Editing a nanobody against a PIN domain nuclease

The target is a PIN domain nuclease from Thermoproteota.

Target sequence: MSYIDTSIIVAALDPQDPRFKKARALLEEEGDKVISEVVLAELASIVARREGITSSIASRLGLSREEALIAILLYILKRFNLRYKSIENTTRLPLIGKVYRPIATAVELAPWAKLRTLDLLHVAYVKLMKNGGEPIRKLVTADSDFKKARRLLKEEVCIDLHIITC

Starting nanobody, numbered sequentially like the target: QVQLQESGGGLVQPGGSLRLSCAASGRTEGIFNMSWFRQAPGKEREFVATAFWSFPATFYADSVQGRFTVSRDNAKNTVYLQMNSLKPEDTAVYYCAIILLPDLDEPEIYWGQGTQVTVSS

In silico complex, binder last:
């Protein structure tokens, strides 16, 4: 099973991306694929910012822009057979108290990962999903900045990092 | 290219029923939805109903809500429109449409040739 980073999905949906063919082939050939709440939020932002598509679908079908966006997101998930998984619990951090578990996990990882916030959250979700019983073997991304997390992923999460390039 | 084949139109009395079918063939990669539109003489084409292809959602124009039911058979690339309690105001040419979304570029839309529905005494 592979955790799919947003950058792969975006590359697979943009024929002008130099990684388009590799990203599309990976998503079509890879068997079990999982995404998180962060991927859903990132896709929503990216699709909403692409001029024309959401408003075109909304106007043609008499939908609100929100309904059209959600329909496009569901289409993307089905198109690439992406399984969405959420985390629904909290934990306690020393001195801070009750914190949403993915955020708490990101705080615990931050001193060692030194990643930007969204990338750190992806790693936190992968750790939680794997510890929760998902048979995740790798994180797949088109973002080379993830190289910084290769050792952490291998040593602390026990997964491989797969970066696609041009 | 995509080809759409509509069938099931005809003449019916008010209060009657008809069932329309539309089958898609050819290059159908990336079906987003299949929809029904209609155009009465002297009027603009208007949306009637849609079935999304990847999830079980349907939407209807207010004028047909509760009287019309859209359904799909993904294996046959076919959409249906069950029209009940027909009124003279439903008289129109009914068009099948398909939206393809193979990537995030402009959606591709294809139209059938239409089938006539006439509701009169």
């Amino acid at each position: 099973m592979s955790y799919i980073d947003t950058s792969i999905i975006v590359a697979a949906l943009d024929p002008q991306d130099p990684r388009f063919k590799k990203a599309r082939a990976l998503l079509e050939e890879e068997g079990d694929k999982v995404i998180s709440e962060v991927v859903l939020a990132e896709l929503a932002s990216i699709v909403a910012r692409r001029e024309g598509i959401t408003s075109s679908i909304a106007s043609r079908l008499g939908l609100s822009r929100e309904e059209a966006l959600i329909a496009i997101l569901l289409y993307i998930l089905k198109r690439f057979n992406l399984r969405y998984k959420s985390i629904e619990n909290t934990t306690r951090l020393p001195l801070i108290g009750k914190v949403y578990r993915p955020i708490a996990t990101a705080v615990e990882l931050a001193p060692w990962a030194k990643l930007r916030t969204l990338d750190l959250l992806h790693v936190a979700y992968v750790k939680l999903m794997k510890n929760g019983g998902e048979p995740i073997r790798k994180l797949v991304t088109a973002d080379s900045d993830f190289k910084k997390a290769r050792r952490l992923l291998k040593e602390e999460v026990c997964i491989d990092l797969h970066i696609i390039t041009c | 290219q995509v080809q759409l084949q509509e069938s099931g139109g005809g003449l019916v009395q008010p209060g009657g029923s008809l069932r329309l079918s539309c089958a898609a063939s050819g290059r159908t990669e990336g079906i987003f939805n299949m929809s029904w539109f209609r155009q009465a003489p002297g009027k603009e084409r208007e949306f009637v109903a849609t079935a999304f292809w990847s999830f079980p959602a349907t939407f209807y124009a207010d004028s047909v809500q509760g009287r019309f039911t859209v359904s799909r058979d993904n294996a046959k690339n076919t959409v249906y429109l069950q029209m009940n309690s027909l009124k003279p105001e439903d008289t129109a040419v009914y068009y099948c449409a398909i939206i393809l979304l193979p990537d995030l570029d402009e959606p591709e839309i294809y139209w059938g040739q239409g089938t006539q529905v006439t509701v009169s005494s």

All structures and effects on binding here are computed predictions, not measurements.

1. Q: How does the L104F mutant bind compared with the starting design?

A: It is predicted to bind more tightly and becomes the baseline. In CDR3, L104 packs on target L13, R50 and I53. Phenylalanine keeps L13, makes a backbone hydrogen bond to R50 and reaches target Y75, I76, R79 and F80. Covering this largely nonpolar patch may outweigh the contacts lost at binder P102 and D103.

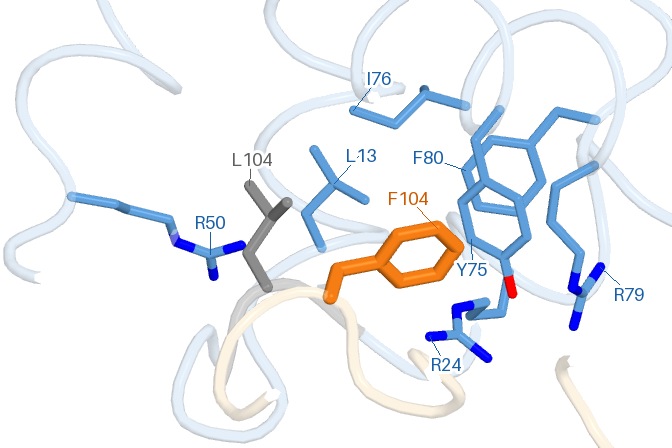
L104F near target L13, R50, Y75 and F80, with the old side chain gray, the new one orange and target residues blue. Each close-up shows one of several predicted models, with close polar atoms joined by dashes; some don't hold up in repeat predictions, and the text doesn't count them.

2. Q: True or false: S54A with I99L would cost some binding.

A: True, binding is predicted to weaken, and the baseline stands. In CDR2, alanine touches target K78 as serine does. In CDR3, I99 packs on target R60 and L61, whereas leucine only grazes I57 and R60. Looser packing may be responsible, though the edits are not separated.

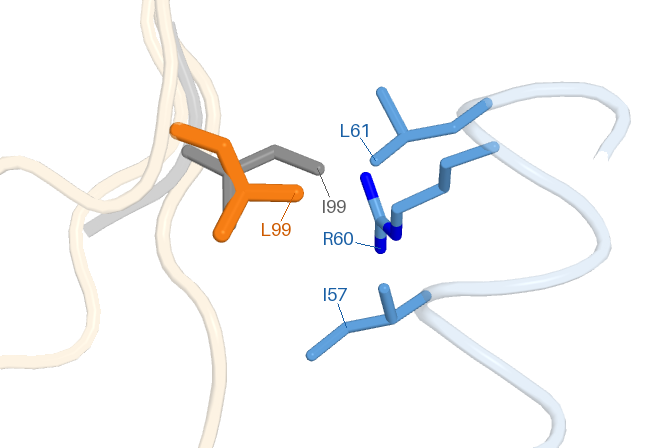
I99L near target I57, R60 and L61.

3. Q: Would F59L hurt how the binder sticks?

A: Yes, it is predicted to hurt, so F59 stays. This CDR2 ring rests against target L63 and E67. The smaller leucine reaches only L63, probably covering too little surface.

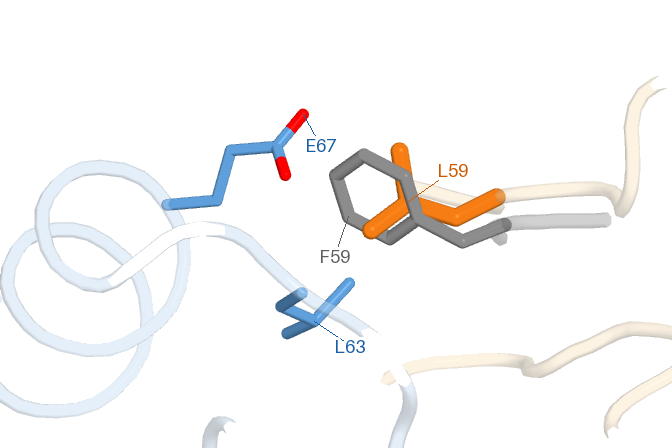
F59L near target L63 and E67.

4. Q: Would skipping G30D with S54G mean missing a better binder?

A: Yes, predicted binding improves, and both edits enter the baseline. In CDR1, G30 offers a backbone hydrogen bond to target Y75, while aspartate forms salt bridges with target R24 and R79. G54 retains little of serine's contact with target K78. Pairing an acid with the arginines is the likelier benefit, although neither edit is tested alone.

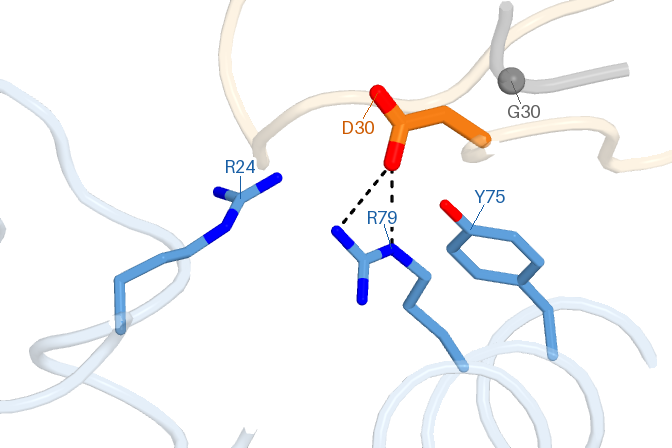
G30D near target R24, Y75 and R79.

5. Q: How does the mutant with G54L and F104L compare with the baseline?

A: It should bind more tightly, and it becomes the baseline. Where G54 hardly reaches target K78, leucine packs on Y75, K78 and R79, whose long side chains have nonpolar stems. Binder F104, by now shifted onto target V10, L13, V47 and R50, gives way to a leucine that keeps all but V10, along with a backbone hydrogen bond to L13. The added packing at 54 plausibly explains the gain.

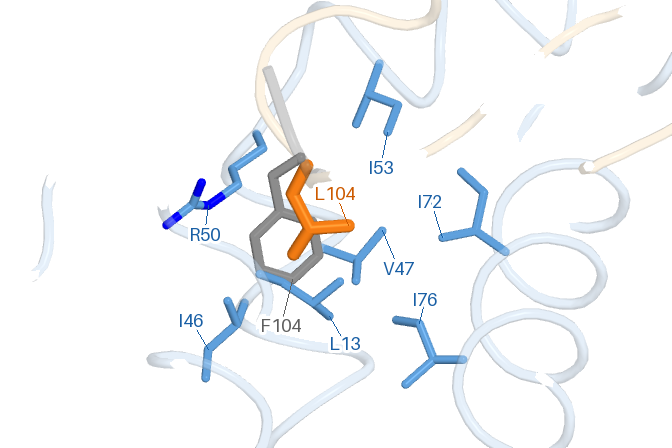
F104L near target L13, V47 and R50.

6. Q: True or false: A57G with P107E would cost some binding.

A: False; predicted binding is about the same, and the baseline stays. Binder position 57 has no lasting contact either way. In CDR3, P107 packs on target I53, while glutamate hydrogen bonds to target S56 and pairs with R60. These gains may be offset by lost packing, including that of binder F52 and L104.

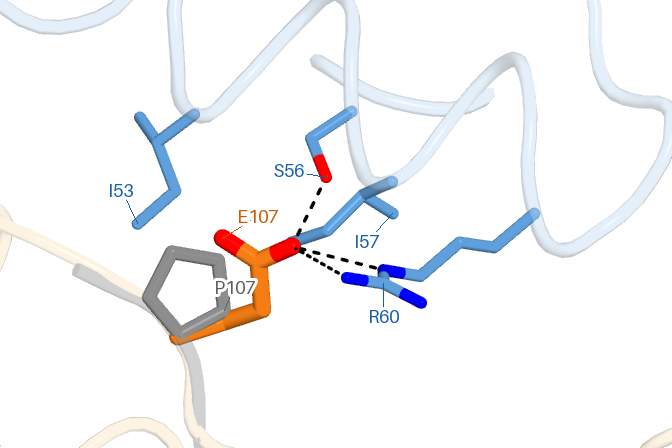
P107E near target I53, S56 and R60.

7. Q: Would P102Q hurt binding?

A: No, the prediction shows little effect, and P102 is kept. Glutamine trades this CDR3 proline's backbone hydrogen bond to target R24 for packing on target P15 and F20, apparently an even exchange.

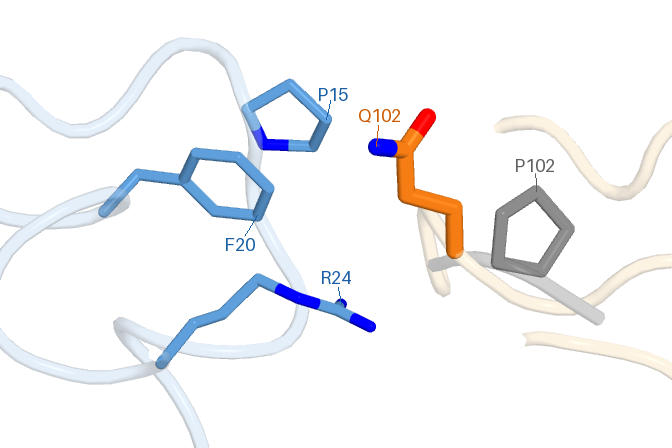
P102Q near target P15, F20 and R24.

8. Q: Would leaving out F32R with L104W mean missing a better binder?

A: No, predicted binding falls sharply, and neither edit is kept. In CDR1, F32 sits among target I57, A71, I72 and Y75, while binder L104 lies against target L13, V47 and R50. The mutant cannot be placed reliably, so its contacts are unknown. A charge in the nonpolar patch or an oversized ring at 104 could each be responsible.

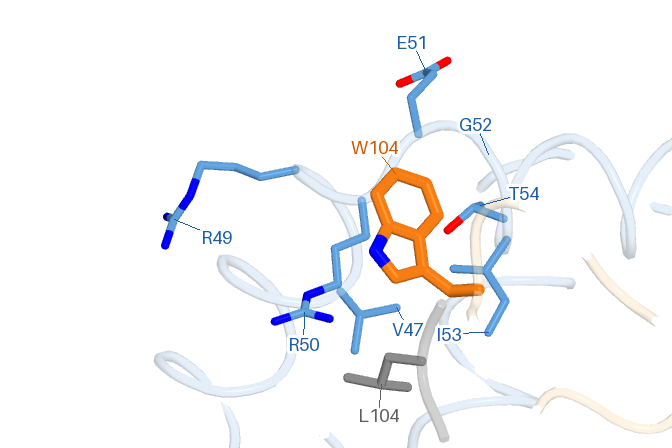
L104W, laid onto the baseline's pose, near target V47, R50 and I53.

9. Q: How does the mutant with E29D and F32L compare with the baseline?

A: It is expected to bind about equally and is not adopted. In CDR1, D29 loses E29's backbone hydrogen bond to target R79. Leucine at 32 keeps target I57 and Y75 but not A71 and I72, suggesting that a smaller hydrophobic side chain can suffice.

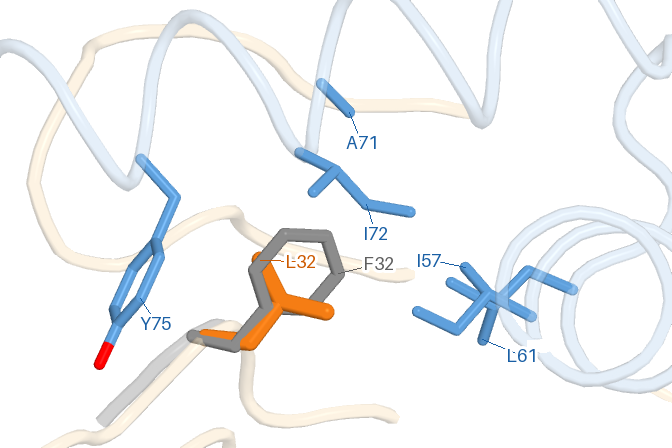
F32L near target I57, A71, I72 and Y75.

10. Q: True or false: L104Y would cost some binding.

A: True, the model predicts a loss, so leucine stays. Tyrosine preserves the contacts with target L13 and R50 and swaps V47 for I46, while binder D30 loses its salt bridge to target R24. Since phenylalanine is accepted here earlier, the hydroxyl may suit this mostly nonpolar site poorly.

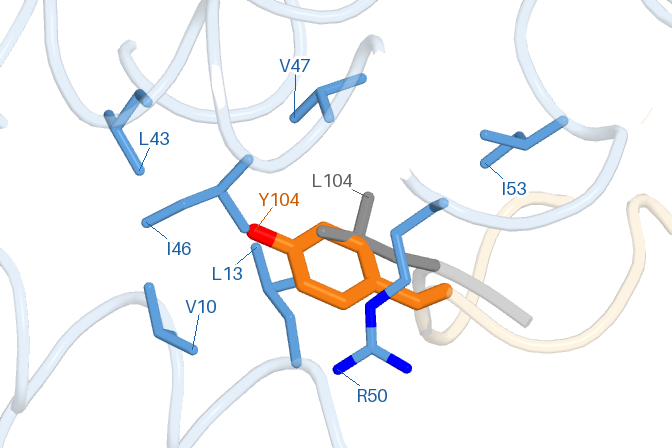
L104Y near target L13, I46, V47 and R50.

11. Q: Would L101Q with D103E hurt binding?

A: Yes, it is predicted to hurt badly, and the baseline stands. In CDR3, L101 packs on target I53, I57, I72 and Y75, with a backbone hydrogen bond to Y75. Glutamine keeps only the Y75 packing and bonds to target R24. E103 retains target P15 but loses D103's contact with L13. Leaving the isoleucines is probably the larger cost.

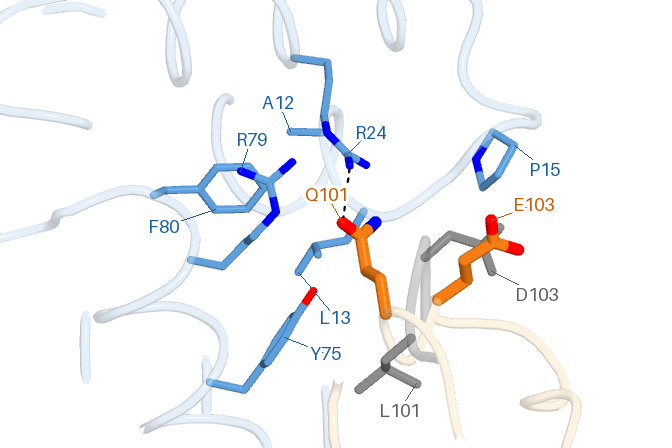
L101Q and D103E near target L13, P15, R24 and Y75.

12. Q: Would omitting L54M with L101S mean missing a better binder?

A: No, computed binding drops steeply, and both edits are discarded. Methionine keeps target Y75 and K78 but loses R79. Serine hydrogen bonds to target Y75 but has none of L101's packing, again suggesting that 101 needs hydrophobic bulk.

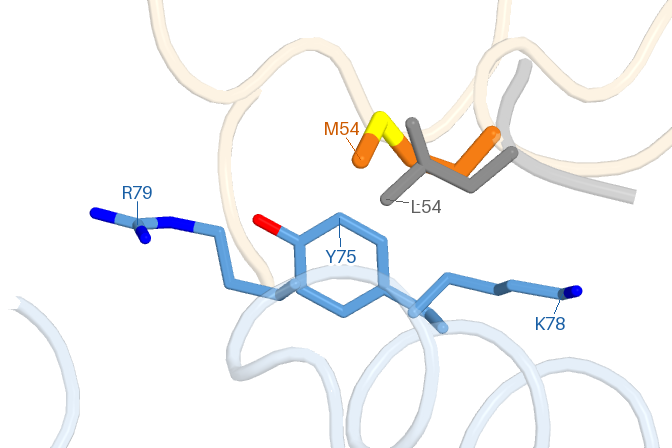
L54M near target Y75, K78 and R79.

13. Q: How does the mutant with T50W and F52Y compare with the baseline?

A: It is predicted to bind far more weakly and is set aside. In CDR2, T50 only brushes target L61, while tryptophan packs on L61 and L63. However, Y52 keeps only A71 of F52's target partners, L61 and A71. Binder F47 also loses target L61, and F55 loses A71 and Y75. The larger side chains may crowd this aromatic cluster.

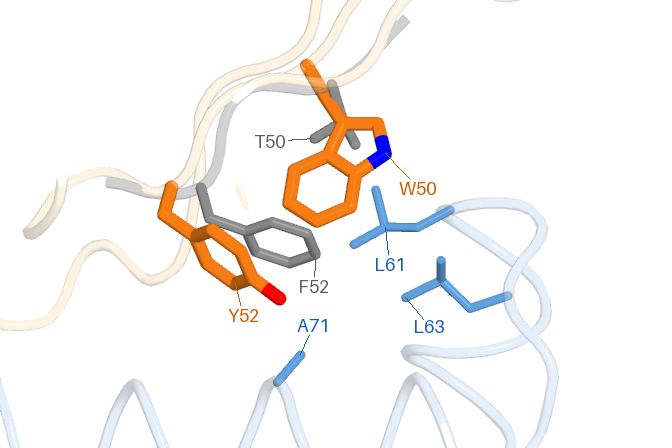
T50W and F52Y near target L61, L63 and A71.

14. Q: True or false: D30G with D103P would cost some binding.

A: True, the predicted loss is large, and the baseline holds. Glycine keeps the backbone bond to target Y75 but gives up the salt bridges to R24 and R79. Proline loses D103's packing on target L13 and P15, and binder P102 and L104 lose their backbone bonds. Lost charge pairing and a distorted CDR3 may both contribute.

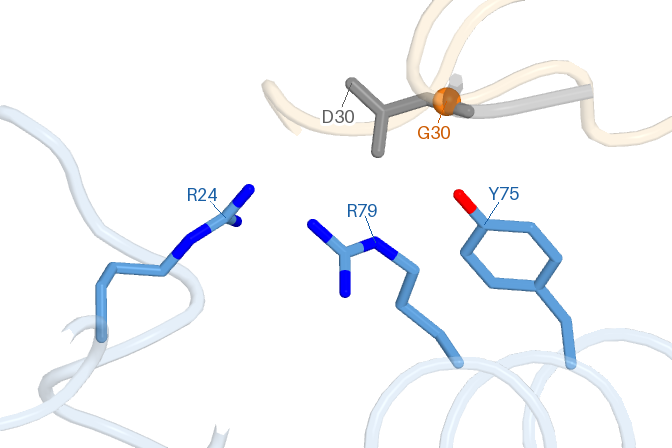
D30G near target R24, Y75 and R79.

15. Q: Would D30S with L54M hurt binding?

A: Yes, weaker binding is expected, so neither edit is kept. Uncharged serine loses both of D30's salt bridges and only skims target Y75 and R79. Methionine again lacks L54's packing on target R79. Either change could account for the decline.

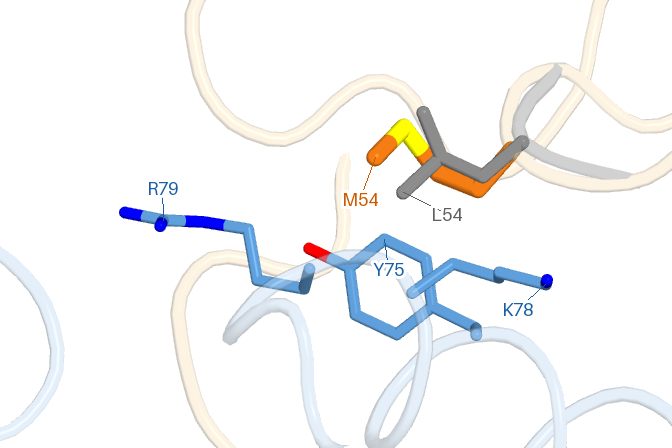
L54M near target Y75, K78 and R79.

16. Q: Would passing over E29L mean missing a better binder?

A: No, predicted binding is about the same, and E29 stays. Leucine replaces the backbone hydrogen bond to target R79 with a glancing contact. As with E29D, that bond seems dispensable.

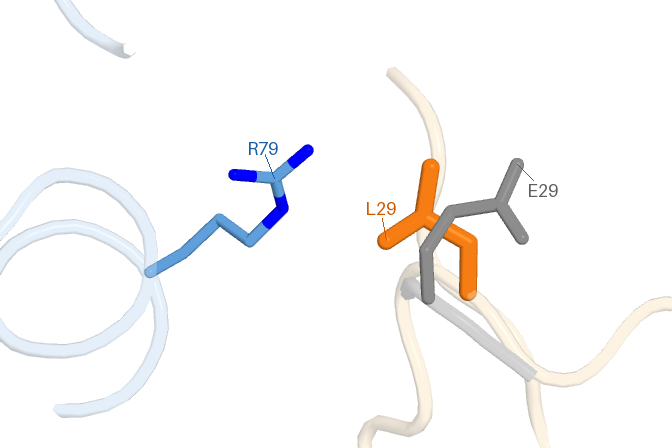
E29L near target R79.

The best design is mutant 5, which carries G30D and S54L relative to the start and is predicted to bind far better.

Final sequence: QVQLQESGGGLVQPGGSLRLSCAASGRTEDIFNMSWFRQAPGKEREFVATAFWLFPATFYADSVQGRFTVSRDNAKNTVYLQMNSLKPEDTAVYYCAIILLPDLDEPEIYWGQGTQVTVSS

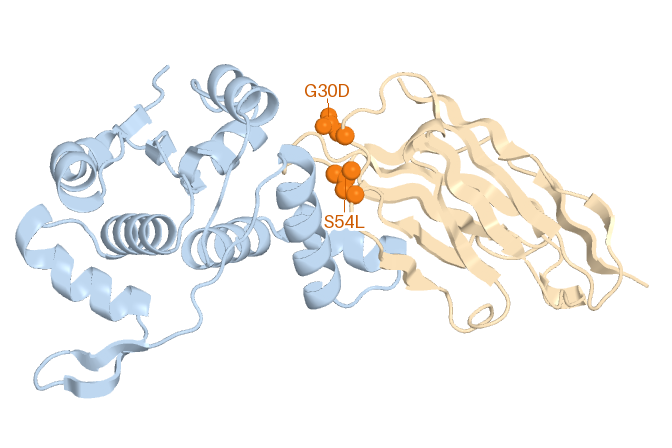
The final complex, with the target pale blue, the binder pale orange and side chains that differ from the start as orange spheres.

The predictions favor hydrophobic cover of the target's helices. Binder L101 and F32 meet target I57, I72 and Y75, while binder F47, F52, F55 and F59 span target L61, L63, A71 and L74. They also favor an acid at binder 30, facing target R24 and R79, and leucine at 54, against target Y75, K78 and R79. Leucine or phenylalanine suits 104, and aspartate is retained at 103. Binder positions 29, 57, 102 and 107 appear tolerant.

The predictions argue against leucine at 59 and tyrosine at 104. From paired edits, and so less certainly, they also argue against polar residues at 101, arginine at 32, tryptophan at 104, proline at 103, removing the acid at 30 and extra bulk at 50 and 52.